Engineer: The target is the Escherichia coli antitoxin MqsA: MKCPVCHQGEMVSGIKDIPYTFRGRKTVLKGIHGLYCVHCEESIMNKEESDAFMAQVKAFRASVNAETVAPEFIVKVRKKLSLTQKEASEIFGGGVNAFSRYEKGNAQPHPSTIKLLRVLDKHPELLNEIR

The starting nanobody, our first template, is: EVQLVESGGGVVQPGGSLRLSCAASGFTLDNYDMYWYRQAAGIERELIASIDIEGSTYYVDSVKGRFTISRDNSENTMYLQMNSLRAEDTGLYYCASLVYRPRGNRLRISRYWGQGTLVTVSS

Here is the predicted structure of the unmutated complex.
């Protein structure tokens, strides 16, 4: 089948990895079956192929959304550590008002900060290693 | 036919402002995640901002607080308001999207790019 967009290449059955970005997070959607143009970036998928493609998209979008933390969790951990918002911002970074913004829901911490807060929630004594 | 057309680039002094536009045709812009990329000389295109179908925005750290992405569904147009411009903001600015279109019992999927609009920040 001739490519319906560029009219220069054939549509060939194949498997490709497709780059995908959502809310600043990058991934490569692996093993995507479809008809691909040998000349341009056009692809055509049947229902089974498109369902599989959209399932990978939805799974990645869900995983990205799960990397956020509730403001209430941030408040809980900060108070468990006996830190003011200013002290927390100095220790964990992000600027002098970072924890105020996190706790109001106006910003999300960097993923590394989220992971550190989750560790400190379970092991608050480890704060002494990073102060 | 899907098309993205950028405009609004130009020459501006450091500290100045520009508003870029990305006019979409052939699809409804607010049904897709939309992206702004920047390409400086000798460097690969880099994502700088995005707005998703739920209206959530993303900015890389180098532009956060200075750039604002938005869209106007009545004009089928996305914007990038660029304030406090710096020399390192010089480059070719592209809008992009991954667009899914039904075709009979099949789905056509393509990544589309505009032609780019040049922004030069110099004194």
């Amino acid at each position: 089948m001739k490519c319906p967009v560029c009219h220069q290449g054939e549509m060939v059955s194949g498997i490709k990895d497709i780059p995908y970005t959502f809310r600043g997070r990058k991934t490569v959607l692996k093993g995507i079956h479809g008809l691909y143009c040998v000349h341009c970036e056009e692809s055509i998928m049947n229902k089974e192929e498109s369902d599989a493609f959209m399932a990978q998209v939805k799974a990645f979008r869900a995983s990205v959304n799960a990397e956020t933390v509730a403001p209430e969790f941030i408040v809980k951990v900060r108070k468990k550590l006996s830190l003011t918002q200013k002290e927390a911002s100095e220790i964990f970074g992000g600027g002098v008002n970072a924890f105020s913004r996190y706790e109001k829901g106006n910003a999300q911490p960097h993923p590394s900060t989220i992971k550190l807060l989750r560790v400190l929630d379970k092991h608050p004594e480890l704060l002494n290693e990073i102060r | 036919e899907v098309q993205l057309v950028e405009s609004g680039g130009g020459v501006v002094q450091p500290g100045g402002s520009l508003r870029l536009s990305c006019a979409a045709s052939g699809f409804t812009l607010d049904n897709y995640d939309m992206y702004w990329y920047r390409q400086a000389a000798g460097i690969e295109r880099e994502l700088i901002a995005s707005i998703d179908i739920e209206g959530s925005t993303y900015y890389v750290d180098s532009v956060k607080g200075r750039f604002t992405i938005s869209r106007d569904n009545s004009e089928n147009t996305m914007y990038l308001q660029m304030n406090s411009l710096r020399a390192e903001d010089t480059g070719l600015y592209y809008c992009a999207s991954l667009v899914y279109r039904p075709r009979g019992n099949r789905l056509r999927i393509s990544r589309y790019w505009g032609q780019g609009t040049l922004v030069t920040v110099s004194s």

Where does it sit?

Analyst: Numbering each chain sequentially, its CDR3 pairs with the target's S43–M45 strand and reaches helix residues F53 and M54. CDR1 and CDR2 meet target T21–G24 and R61. All structures and outcomes here are computed, not measured.

Engineer: The first step mutates the binder with R103->F, I109->Y and R111->N. R103 grazes target I44, I109 packs against M45 and F53, and R111 hydrogen-bonds to P19's backbone. Is the variant stronger or weaker?

Analyst: Neither; it is predicted on par, so the template stays. F103 covers target M1, P4 and I44, and Y109 bonds to target S50. Losing the P19 bond and packing by binder L98 and Y100 may offset that.

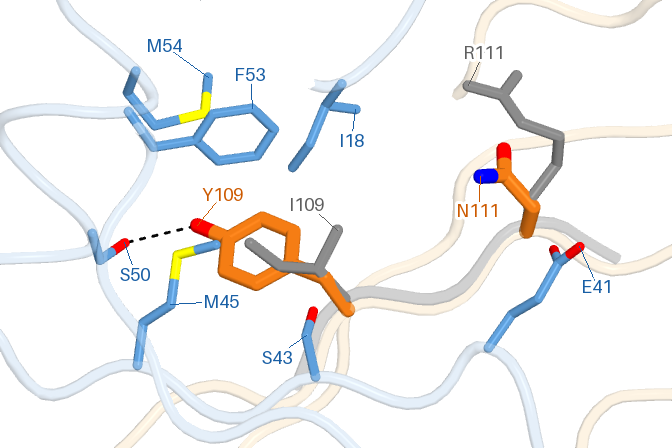
I109->Y and R111->N near target E41, M45, S50 and F53, with old side chains gray, new ones orange and target residues blue. These views use one predicted model apiece and draw its polar contacts as dashes; the discussion ignores those that don't recur across predictions.

Engineer: Are R101->H and Y112->N worth keeping? R101 has no steady partner, and Y112 brushes target E42.

Analyst: No, predicted binding declines sharply. No reliable pose emerges, so contacts cannot explain why.

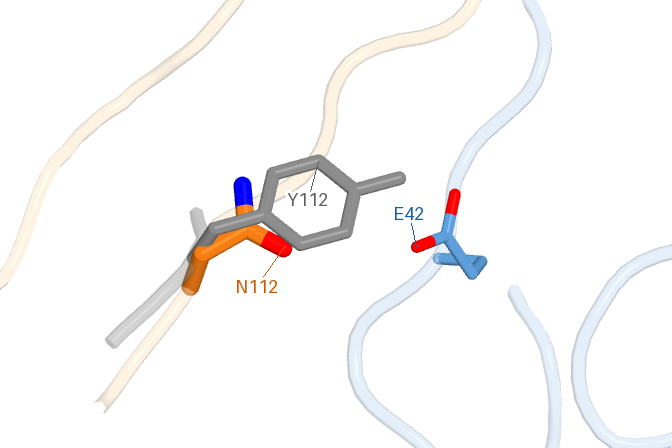
Y112->N beside target E42.

Engineer: Are Y35->H and E54->Q likely to hurt? Y35 hydrogen-bonds to target T21's backbone, and E54 forms a salt bridge with R23.

Analyst: Yes, they are predicted to hurt. H35 still touches T21 without the bond, and neutral Q54 releases R23. Either loss could be responsible.

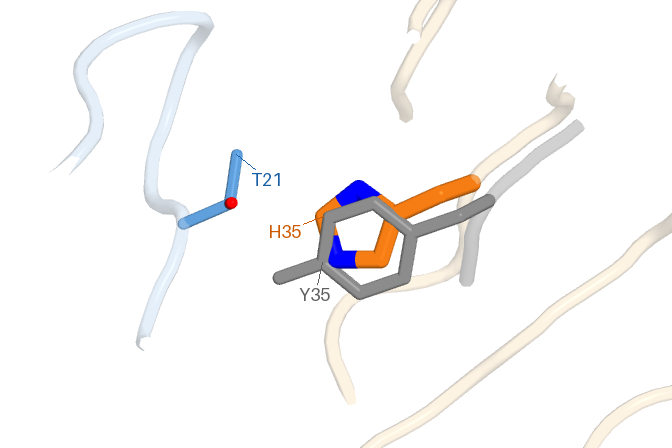
Y35->H beside target T21.

Engineer: What is the impact of S50->W and Y100->I? Binder S50 skims target R23, while Y100 rests on F53 and M54.

Analyst: Negative, by prediction. The pose shifts, W50 finds no steady partner, and I100 keeps only F53. Added bulk at 50 or shorter reach at 100 may be the cause.

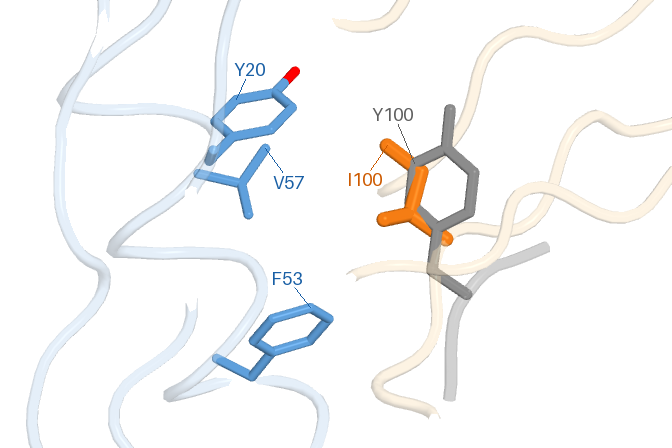
Y100->I near target Y20, F53 and V57, with the old binder overlaid on the new pose.

Engineer: Is the binder stronger or weaker with R101->H and I109->N? R101 lacks steady contacts, while I109 pairs with target S43's backbone and covers M45 and F53.

Analyst: Far weaker in the model, with no dependable pose. Polar asparagine plausibly suits that greasy patch poorly, though R101->H also features in the earlier collapse.

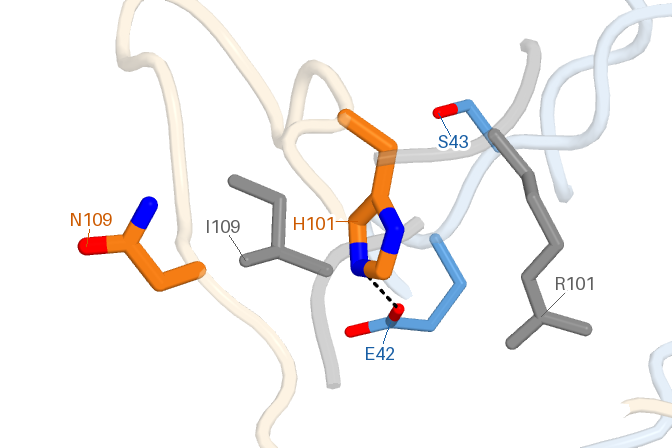
I109->N and R101->H near target E42 and S43, with the old binder overlaid on the new pose.

Engineer: Would L98->W and R111->V be worth adopting? L98 lies against target Y20, and R111 bonds to P19.

Analyst: No, computed binding falls steeply and the pose is uncertain. Tryptophan may crowd Y20, and valine's side chain cannot hydrogen-bond.

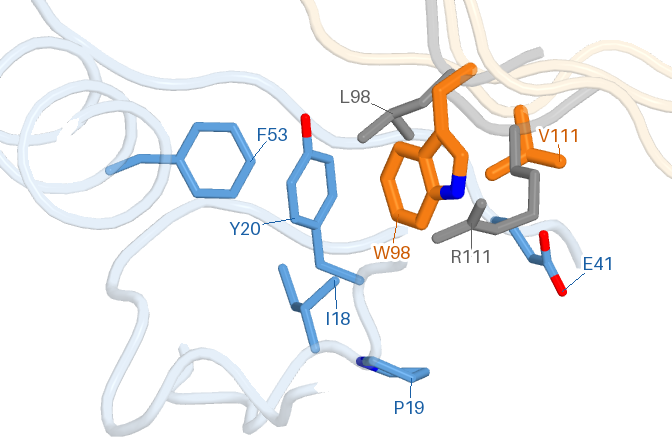
L98->W and R111->V near target P19, Y20 and F53.

Engineer: Would D33->W, R108->N and I109->Y hurt? D33 and R108 form salt bridges with target R61 and E42, and I109 covers M45 and F53.

Analyst: Yes, badly, the prediction says. No trustworthy pose remains. Removing two charge pairs while adding bulk is a plausible cause.

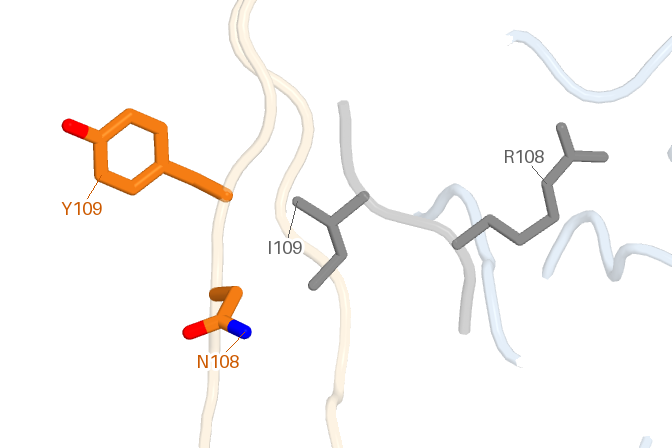
I109->Y and R108->N, with the old binder overlaid on the new pose.

Engineer: How would you describe the impact of R103->Y and R106->L? In CDR3, R103 grazes target I44, and R106 lies on I44 and M45.

Analyst: Positive, as modelled, and this becomes the template. Y103 packs against target P4 and I44, and L106 against I44, M45 and N46. This largely nonpolar surface probably prefers them to charged arginines, though neither mutation is tested alone.

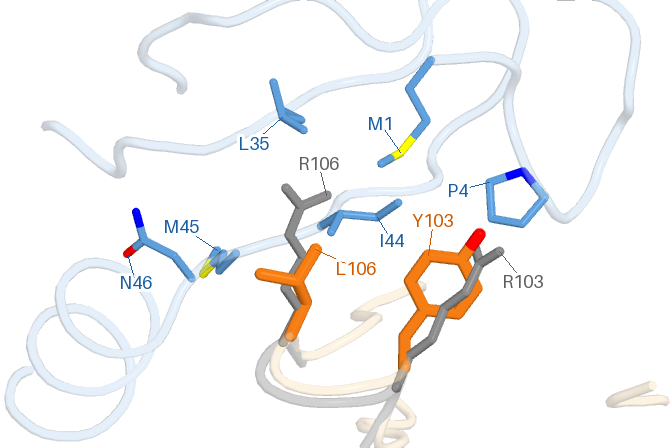
R103->Y and R106->L near target P4, I44, M45 and N46.

Engineer: Do S56->G and I109->V make it stronger or weaker? S56 skims target R23, and I109 holds S43, M45 and F53.

Analyst: Neither; predicted binding is similar, so neither is kept. G56 still skims R23, and V109 preserves isoleucine's contacts, suggesting a smaller branched side chain suffices.

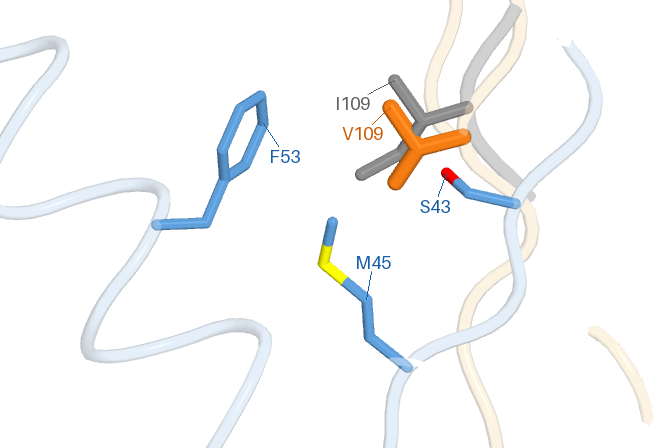
I109->V near target S43, M45 and F53.

Engineer: Is I109->V worth keeping alongside I53->T and S110->G? I53 brushes target R61, and S110 hydrogen-bonds to E42.

Analyst: Not especially; computed binding barely changes, and the template stays. T53 bonds to R61. G110 loses the E42 bond, but binder R101 and Y112 engage that glutamate, perhaps compensating.

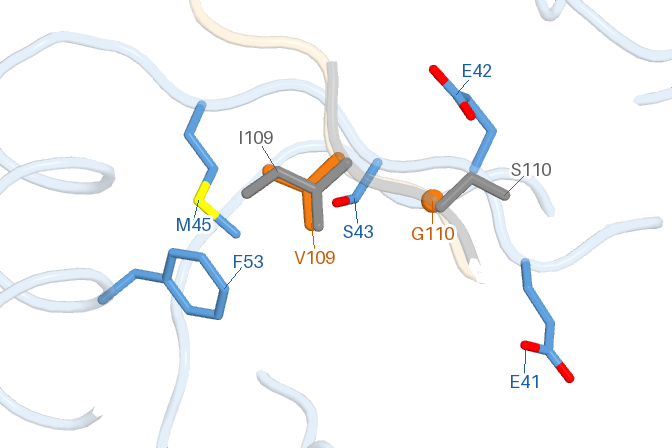
I109->V and S110->G near target E42, S43, M45 and F53.

Engineer: Would I109->V and S110->G hurt if joined by L29->I instead? L29, in CDR1, has no steady target contact.

Analyst: No, the predicted interaction stays about the same, and the template is unchanged. I29 finds no partner either, and binder R101 again picks up target E42, possibly replacing serine's bond.

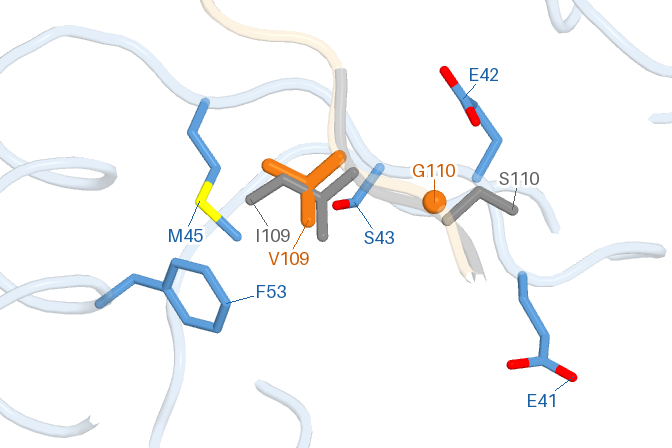
I109->V and S110->G beside target E41, E42, M45 and F53.

Engineer: What impact do Y100->M, R101->L and I109->V have? Y100 now touches only target M54, R101 has no steady partner, and I109 covers M45 and F53.

Analyst: A positive one in the prediction, so all three enter the template. M100 reaches both F53 and M54, L101 makes no steady contact, and V109 keeps the existing ones. Flexible methionine may fit the helix better, but its contribution is not isolated.

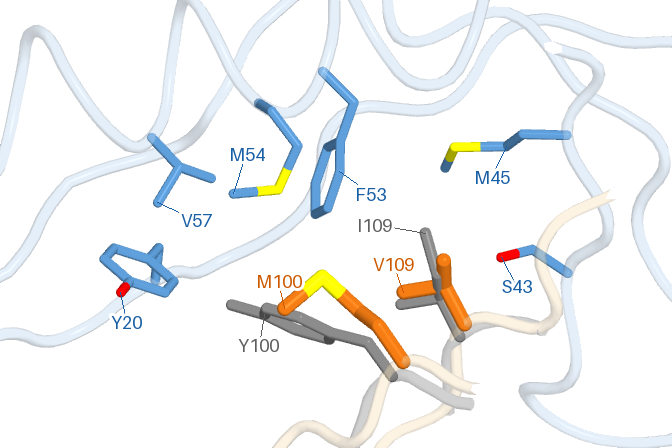
Y100->M and I109->V near target M45, F53 and M54.

Engineer: Is a variant with D52->S, I53->Y and L107->M stronger or weaker? D52 touches target F22 and pairs with R23, I53 brushes R61, and L107 contacts target S50 and M45's backbone.

Analyst: About level in the model, so the template stands. M107 keeps leucine's contacts. Both salt bridges to R23 go, but binder S56 bonds to it, while Y53 and E54 engage R61, perhaps balancing the loss.

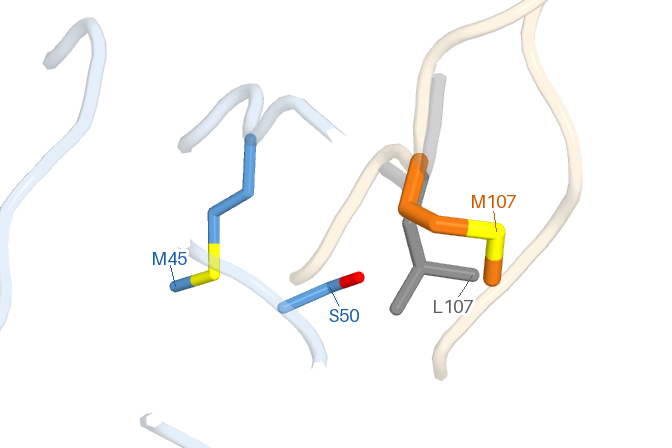
L107->M near target M45 and S50.

Engineer: Are Y32->Q and S110->G worth adopting? Y32 has no steady partner, and S110 bonds to target E42.

Analyst: Yes, predicted binding improves slightly, and both join the template. Q32 makes no steady contact and G110 only grazes the target, but binder R108 settles against V5 and E42, and Y112 bonds to E42. Glycine may let its neighbours adjust, though earlier steps containing it come out level, so the cause is unclear.

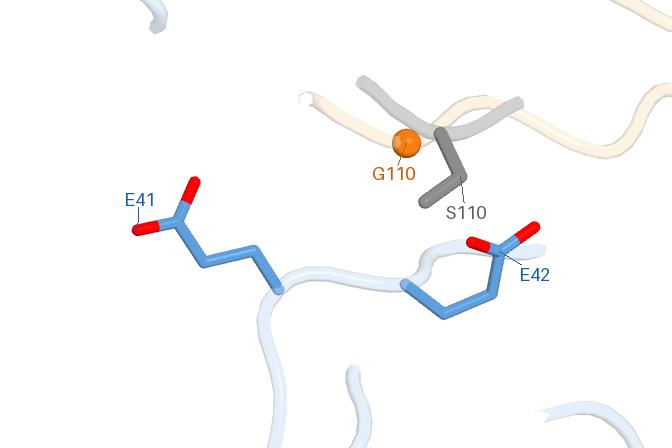
S110->G beside target E41 and E42.

Engineer: Are Y58->H, Y103->W and V109->Y likely to hurt? Y58 rests on target R23 and G24, Y103 on M1, P4 and I44, and V109 on M45 and F53.

Analyst: Yes, the predicted loss is large. H58 keeps its contacts, but W103 loses M1, Y109 loses M45, and binder M100 leaves F53. Tyrosine may crowd this template's interface, though it appears tolerated in the first step, so blame is uncertain.

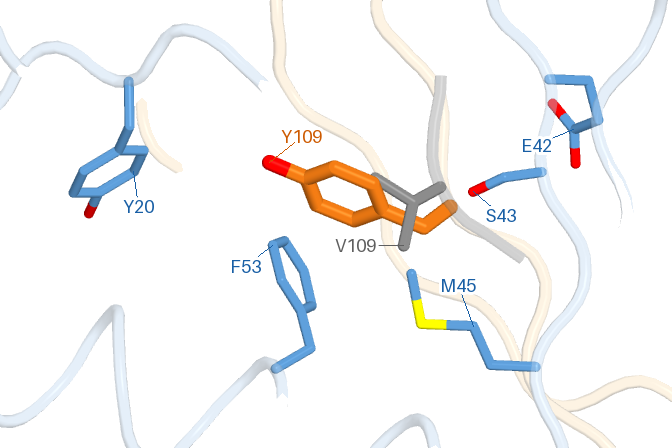
V109->Y near target Y20, S43, M45 and F53.

Engineer: Which design is best overall?

Analyst: The template carrying Y32->Q, Y100->M, R101->L, R103->Y, R106->L, I109->V and S110->G. It has a confidently modelled interface and is predicted to bind far better than the start: EVQLVESGGGVVQPGGSLRLSCAASGFTLDNQDMYWYRQAAGIERELIASIDIEGSTYYVDSVKGRFTISRDNSENTMYLQMNSLRAEDTGLYYCASLVMLPYGNLLRVGRYWGQGTLVTVSS

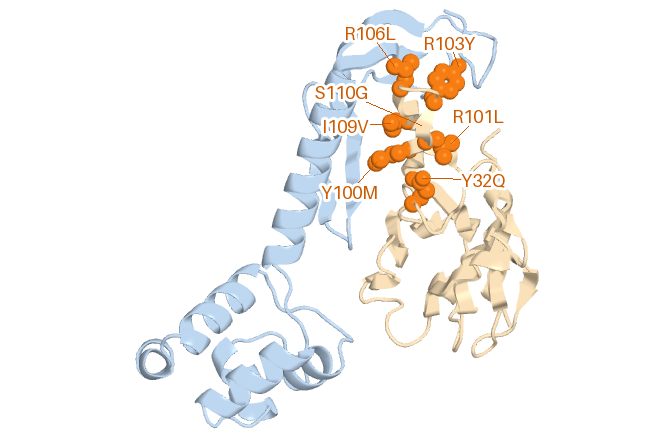
The final complex, with the target pale blue, the binder pale orange and side chains that differ from the start as orange spheres.

Engineer: What does this target want from a binder?

Analyst: The predictions favor a CDR3 whose backbone at 107 and 109 pairs with target M45 and S43, surrounded by hydrophobic packing: leucine at 98 and 106, methionine at 100, tyrosine at 103, and valine or isoleucine at 109. They favor keeping polar anchors too: binder D33 with target R61, Y35 with T21, R108 with E42, and CDR2 acids near R23, although that network can rearrange.

They disfavor combinations that strip those anchors without replacement, or that put tryptophan at binder 33, 50, 98 or 103, histidine at 101, or asparagine at 109. Since the mutations come in groups, each individual preference remains an inference.